User: The target is a DUF1398 domain-containing protein from Paracidobacterium acidisoli.

Target sequence: MNEATVHELIDKALAGKITFPEVLATLSRNEVESYHVDFLRNEFRYYRSNGESLVTSVPLVHDRVAPAFSAEKLDAINRKVQSGEWSFADFVRESTAAAGCAYYMVYLNGKKVRYFGRDGDEHVQYFPGSR

Starting minibinder: NKEEEEEKKKIEKIKKEVIKILEELIKEAEELKKETKDKEDKEEAEEILEQFSAFKKKAEEREDLETVLDGYEFVKEPAKESVENLKERVKKNQ

Predicted complex (target, then binder):
């Protein structure tokens, strides 16, 4: 999986053209097992099962990551994304400024997302149907 | 022209299949929600239903082959797997 393919995927998600489950399906076909979104650096980092990795910068639009982390706000934000009310761009804006998410890891085999605040607080959310 | 018409036909054919699979999965998840007495299984069924309903609405609006194919890849296996996993958990908890 190359950098151009990753950027096309991210751009489609930011534009609201595809959903998170579709992103995961594409990444799984490309043998990605996990990836990291870092809002402090605006970087995406992908890990493939064969040990290959890719880091790329994405000019995400968001305010300063709030110093206080709120798992409750993250859950509310994710419900709006799952309902289709909010796009990935809305998630980027709200998870940083409102919920204090500094970065998160998506685990395709573990079927969960781990969100982290600036002080190391953590919240875990499983994919629907994966608990 | 002929190429555009053939692509539109392909798009509509794939969209119909995606929507058909989603409707079947939504129906199955609704039945699982009604059958289970387990609070967590019921909440998972509700999450699946919300996700698939939102996805179906988006899939109905798609007009380009690339995103229609992206949608097909989701319903082909991951969406079915989510419902099958819930079904197995509902059976275990009965």
């Amino acid at each position: 999986m190359n950098e151009a393919t990753v950027h096309e995927l991210i751009d489609k998600a930011l534009a609201g053209k595809i959903t998170f489950p579709e992103v995961l399906a594409t990444l799984s076909r490309n043998e990605v097992e996990s990836y990291h979104v870092d809002f402090l650096r605006n970087e995406f980092r992908y890990y493939r099962s064969n040990g290959e990795s890719l880091v790329t910068s994405v000019p995400l639009v968001h305010d300063r990551v709030a110093p206080a982390f709120s798992a409750e706000k993250l859950d509310a934000i994710n419900r709006k994304v799952q309902s289709g009310e909010w796009s990935f761009a809305d998630f980027v804006r709200e998870s940083t400024a409102a919920a204090g998410c500094a970065y998160y890891m998506v685990y395709l085999n573990g079927k969960k997302v781990r969100y982290f605040g600036r002080d190391g607080d953590e919240h875990v959310q499983y994919f629907p149907g994966s608990r | 022209n002929k190429e555009e018409e053939e692509e539109k036909k392909k798009i509509e054919k794939i969209k119909k299949e995606v929507i058909k699979i989603l409707e079947e999965l939504i129906k199955e998840a609704e039945e699982l929600k009604k059958e289970t007495k387990d609070k967590e299984d019921k909440e998972e069924a509700e999450e699946i239903l919300e996700q698939f309903s939102a996805f179906k609405k988006k899939a109905e609006e798609r007009e380009d082959l690339e995103t229609v194919l992206d949608g097909y890849e989701f319903v082909k296996e991951p969406a079915k797997e989510s419902v099958e996993n819930l079904k197995e958990r509902v059976k275990k908890n009965q």

Advisor: Every structure and binding effect discussed here is predicted by computation, not measured.

User: Binder G71, in helix 3, makes a backbone hydrogen bond to target E22. Would G71→F hold the target more firmly?

Advisor: No, far less firmly, the prediction says. No reliable bound arrangement emerges. Glycine probably lets the helix approach the target closely, leaving no room for a ring.

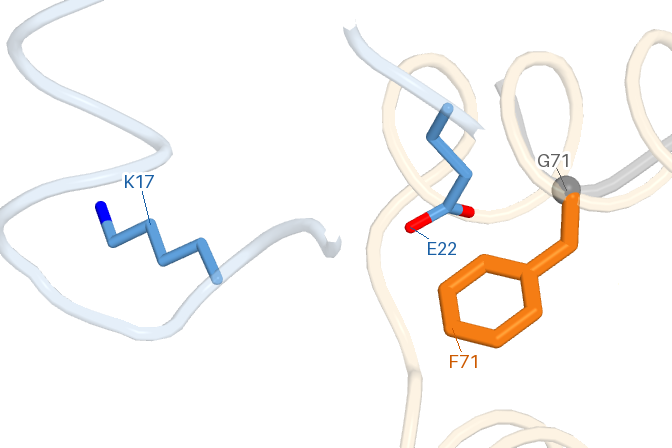
G71→F overlaid on the earlier pose near target K17 and E22, with the old residue gray, the new orange and the target's blue. In every panel, a dashed line is a polar contact in that particular model; some don't hold up in repeat predictions, and the text doesn't count them.

User: Binder F55, in helix 2, rests against target E22. What's the likely effect of F55→K?

Advisor: Likely a large loss in binding, again without a dependable pose. Lysine could in principle pair with E22, but this position seems to need a nonpolar side chain.

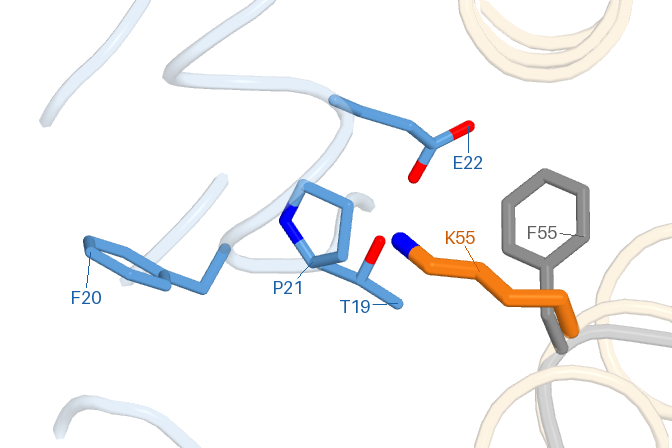
F55→K overlaid on the earlier pose near target T19, F20, P21 and E22.

User: Binder Q51 touches target P21 and P128, binder D70 pairs with target K12 and touches I18, and binder R89 hydrogen-bonds to target R131. With Q51→I, D70→K and R89→E, is binding tightened or loosened?

Advisor: Greatly loosened, in the model. I51 meets target Q82 and P128, E89 only grazes target R131, and K70 touches target L9 while sitting near the like-charged K12. That repulsion may contribute, but the replacements can't be judged separately.

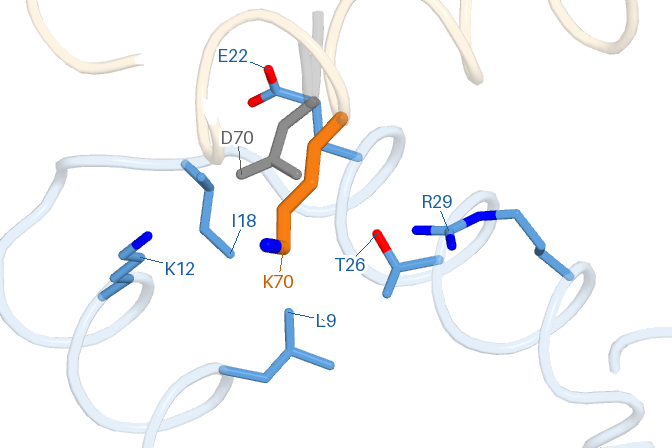
D70→K near target L9, K12, I18, E22, T26 and R29.

User: Binder E3, in helix 1, has no lasting contact with the target. Would E3→M give a firmer hold?

Advisor: Yes, a firmer one is predicted, and this mutant becomes the current lead. M3 doesn't engage the target either. Binder D70 switches its salt bridge from target K12 to R29, which binder E73 releases, and binder N85 gains a hydrogen bond to target G129. These distant shifts don't clearly explain the gain.

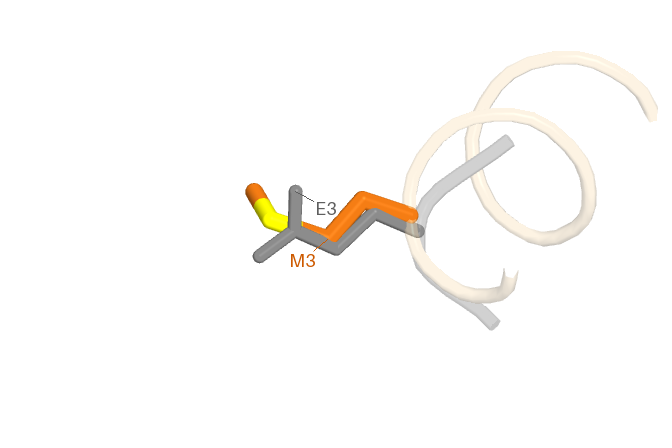
E3→M with the old binder overlaid on the new pose and no target residue close enough to draw.

User: Binder P78, in helix 3, also lacks a steady partner. What should we expect from P78→Y?

Advisor: Likely a large loss in binding. The tyrosine only brushes target S28 and L108, while binder I48 and K58 lose their packing on target G129 and T19. Its bulk may unseat the binder.

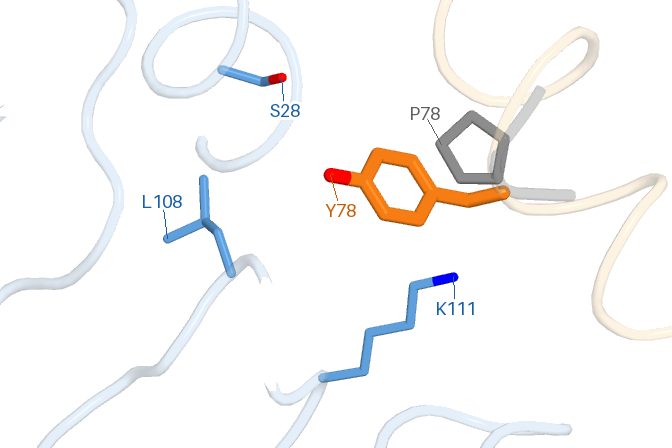
P78→Y near target S28, L108 and K111.

User: Binder E50 and A54 touch target S83. Binder D70 now touches target E22 and A25 and bonds to T26 and R29. Do E50→Y, A54→T and D70→P tighten or loosen binding?

Advisor: They loosen it, by the look of the model. Y50 adds a hydrogen bond to target E85, T54 reaches target G84, and P70 touches only target I18. Binder E44 and E47 lose contacts with target R131. Proline may strain helix 3, though no single cause is isolated.

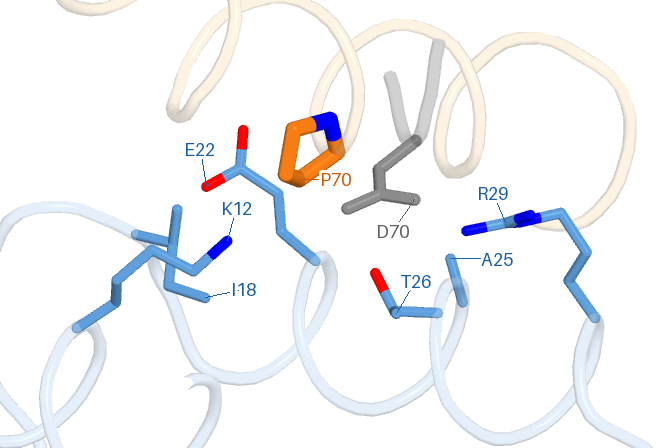
D70→P near target K12, I18, E22, A25, T26 and R29.

User: Binder R62, in a loop, forms a salt bridge with target E22. Would R62→F bind more firmly?

Advisor: No, binding is predicted to be far weaker. The ring lies against target E22 but cannot balance its charge, which suggests the salt bridge matters.

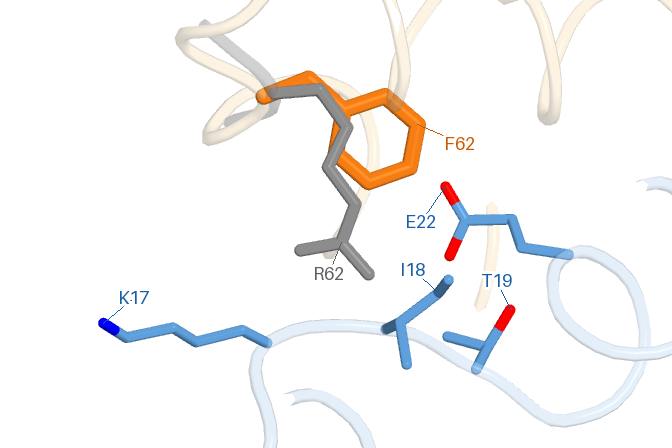
R62→F near target K17, I18, T19 and E22.

User: Binder E40, in helix 2, skims target R131. What's the likely effect of E40→N?

Advisor: Likely no real change in binding, so the current lead stays. Asparagine skims the same residue, and so marginal a contact apparently needs no charge.

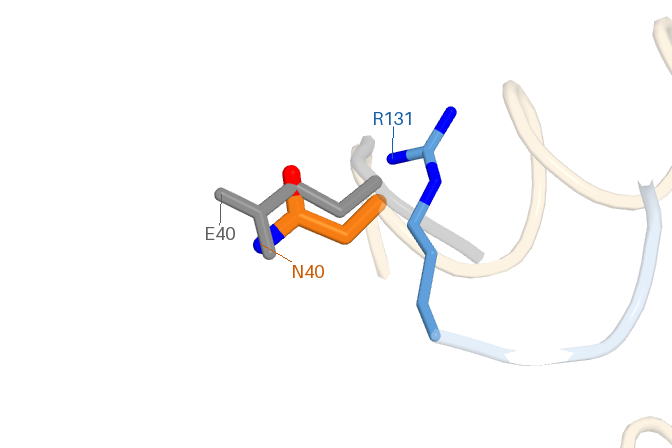
E40→N near target R131.

User: Back to binder D70, with its contacts to target E22, A25, T26 and R29. With D70→A alone, is binding tightened or loosened?

Advisor: Tightened, according to the prediction, making this the current lead. A70 keeps only the contact with target E22, and binder T67 settles against target I18. Alanine favors helices and removes a negative charge beside E22, which may outweigh the lost polar bonds.

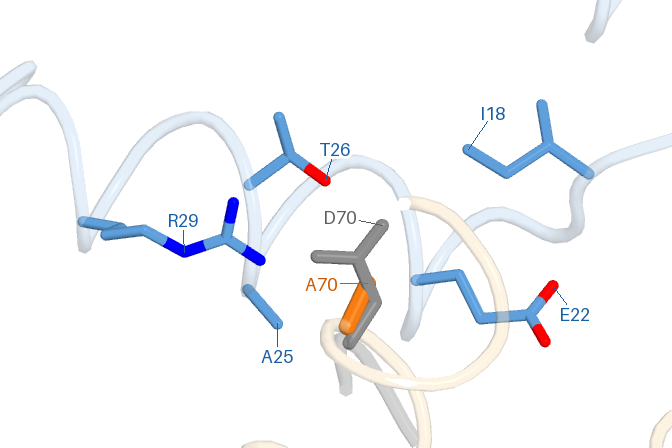
D70→A near target I18, E22, A25, T26 and R29.

User: Binder P78 still has no steady contact. Now that A70 is in place, would P78→Y hold on more firmly?

Advisor: No, less firmly in the model. Y78 lies against target K111 and F127 and hydrogen-bonds to the P128 backbone, but binder E47 loses its contact with that proline. Fitting the ring may cost more than it returns.

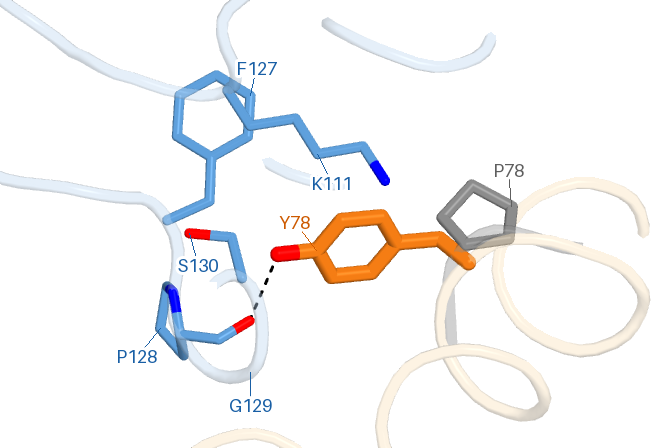
P78→Y near target K111, F127, P128, G129 and S130.

User: In binder helix 2, I48 touches target G129, Q51 touches target P128, and F55 touches target P21 and E22. What's the likely effect of I48→V, Q51→F and F55→L?

Advisor: Likely a gain in binding, and all three carry into the current lead. V48 sits on target P128, F51 spans target P21, Q82 and P128, and L55 covers target T19 and P21. Binder E44, E47 and S82 gain hydrogen bonds to target R131, Q82 and P128, respectively. Aromatic rings pack well on prolines, and smaller neighbors may make room for this one, but the credit belongs to the set.

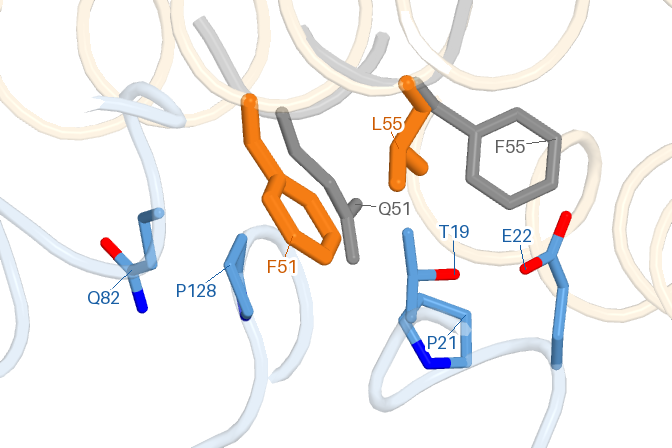
Q51→F and F55→L near target T19, P21, E22, Q82 and P128.

User: With helix 2 repacked and binder P78 still unengaged, does P78→Y tighten or loosen binding?

Advisor: The prediction is looser binding. Y78 touches target K111 and F127 and hydrogen-bonds to P128 and S130, while binder N85 loses its bond to target G129. Again, the ring seems to gain contacts at a neighbor's expense.

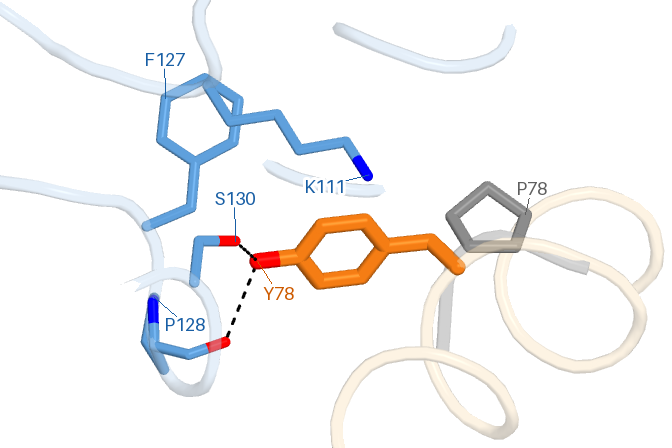
P78→Y near target K111, F127, P128 and S130.

User: Next door, binder A79 makes no consistent target contact. Would A79→K strengthen the hold?

Advisor: No, the computed hold is far weaker. Lysine finds no partner, and binder E44 loses its grip on target G129 and S130. A long, charged side chain may disturb how the binder's helices pack.

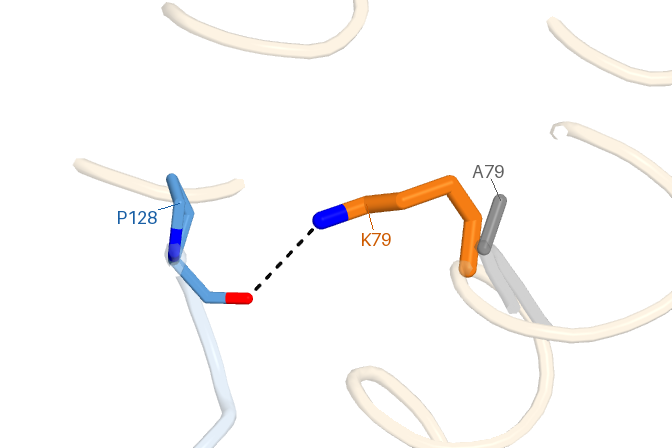
A79→K near target P128.

User: Binder E81, in helix 3, forms a salt bridge with target K111. What's the likely effect of E81→D?

Advisor: Likely no real change in binding, and it isn't kept. The shorter acid loses the bridge, while binder N85 gains a hydrogen bond to target R131. The bridge seems dispensable.

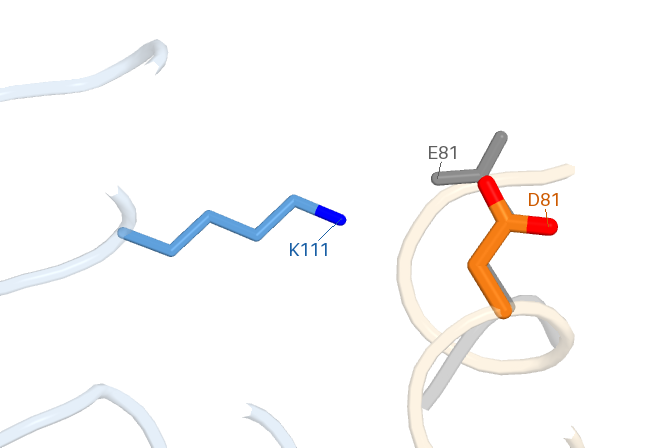
E81→D near target K111.

User: Binder F52, in helix 2, has no stable contact with the target. With F52→S, is binding tightened or loosened?

Advisor: Greatly loosened, by prediction, with no trustworthy pose. The phenylalanine probably supports the binder's own core, where serine would leave a cavity.

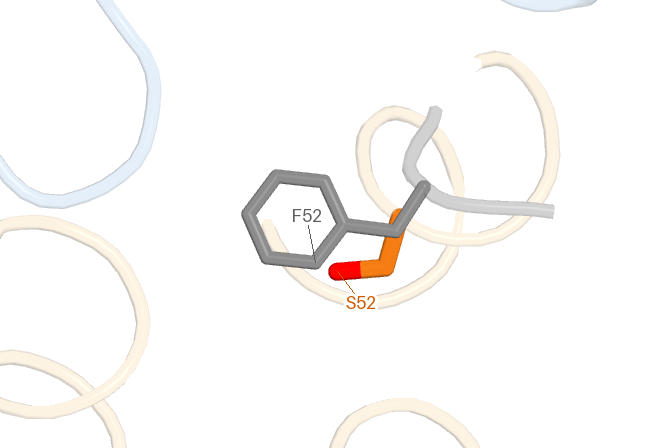
F52→S, with no target residue close enough to draw.

User: Binder E31, in helix 1, and P78 lack steady contacts, and binder G71 now just grazes target E22. Would E31→K, G71→I and P78→Y bind more firmly?

Advisor: No, far less firmly in the model. K31 finds no partner, I71 presses on target E22, and Y78 meets target K111. Binder E47 loses target Q82 and P128, and binder L55 loses target T19. Crowding at 71 and 78 would fit the earlier mutants, though the causes can't be separated here.

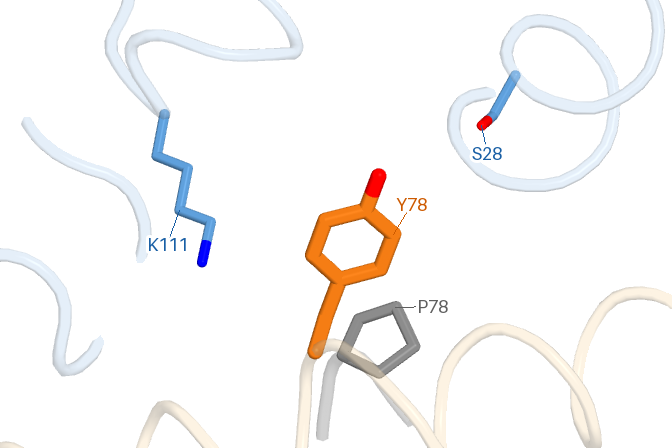
P78→Y near target S28 and K111.

User: Binder K58, in helix 2, leans on target T19. What would K58→R likely do?

Advisor: Likely little to binding, so lysine stays. Arginine keeps that contact and adds a hydrogen bond to the backbone of target G84. Either long, basic side chain seems to serve.

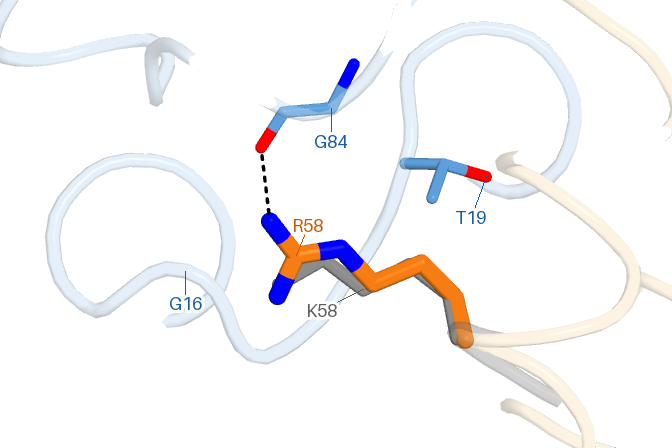
K58→R near target G16, T19 and G84.

User: Binder E50 now forms a salt bridge with target R79. Does E50→D tighten or loosen binding?

Advisor: Seemingly neither, in the prediction, and the current lead stands. Aspartate keeps the bridge, so either acid appears to reach.

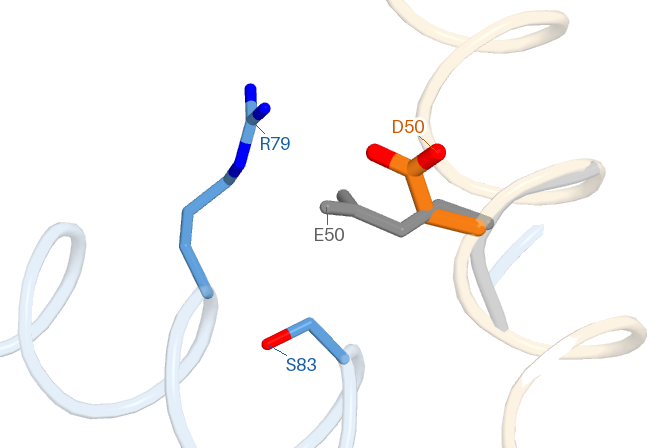
E50→D near target R79 and S83.

User: Binder V48 rests on target P128. Would V48→Y hold the target more firmly?

Advisor: No, a weaker hold is expected. Y48 touches target P128 and G129 and hydrogen-bonds to the latter's backbone, but binder E44 loses its bonds to target G129 and S130. The tyrosine seems to displace a more useful partner.

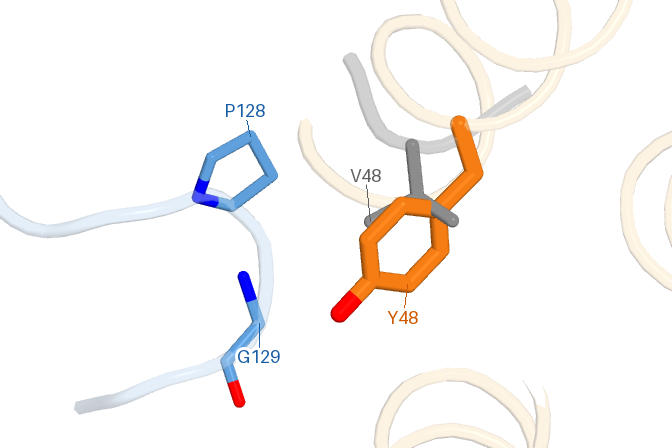
V48→Y near target P128 and G129.

User: Which design comes out best overall?

Advisor: The one carrying E3→M, I48→V, Q51→F, F55→L and D70→A. It is predicted to bind far better than the start, with a confidently modelled interface.

Its sequence: NKMEEEEKKKIEKIKKEVIKILEELIKEAEELKKETKDKEDKEEAEEVLEFFSALKKKAEEREDLETVLAGYEFVKEPAKESVENLKERVKKNQ

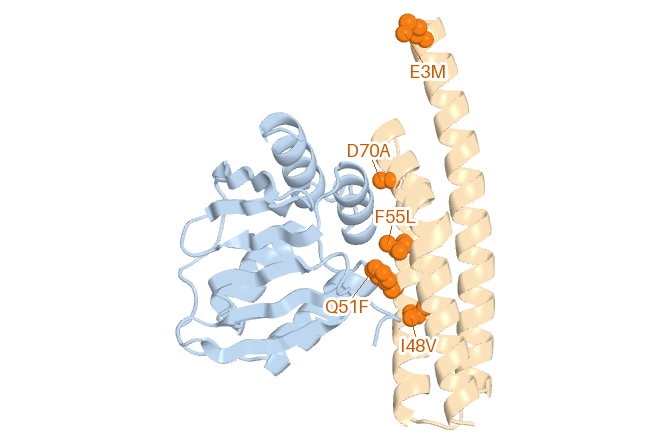
The final complex, with the target pale blue, the binder pale orange and side chains that differ from the start as orange spheres.

User: What does this target want from a binder?

Advisor: The predictions favor a nonpolar patch over target T19, P21 and P128, made by binder V48, F51, L55 and F74. Around it, they favor a positive charge at binder 62 for target E22, and small residues at binder 70 and 71. Binder E44, helped by E47, S82, N85 and R89, holds the target's tail from P128 to R131, largely through backbone hydrogen bonds. At the edges there is latitude: either acid at binder 50 or 81, lysine or arginine at 58, and glutamate or asparagine at 40.

They disfavor bulk at binder 71, tyrosine at 48 or 78, lysine at 55 or 79, and trading the ring of F52 for serine. Extra contacts alone don't earn a better prediction, and residues that make no steady contact with the target can still matter greatly.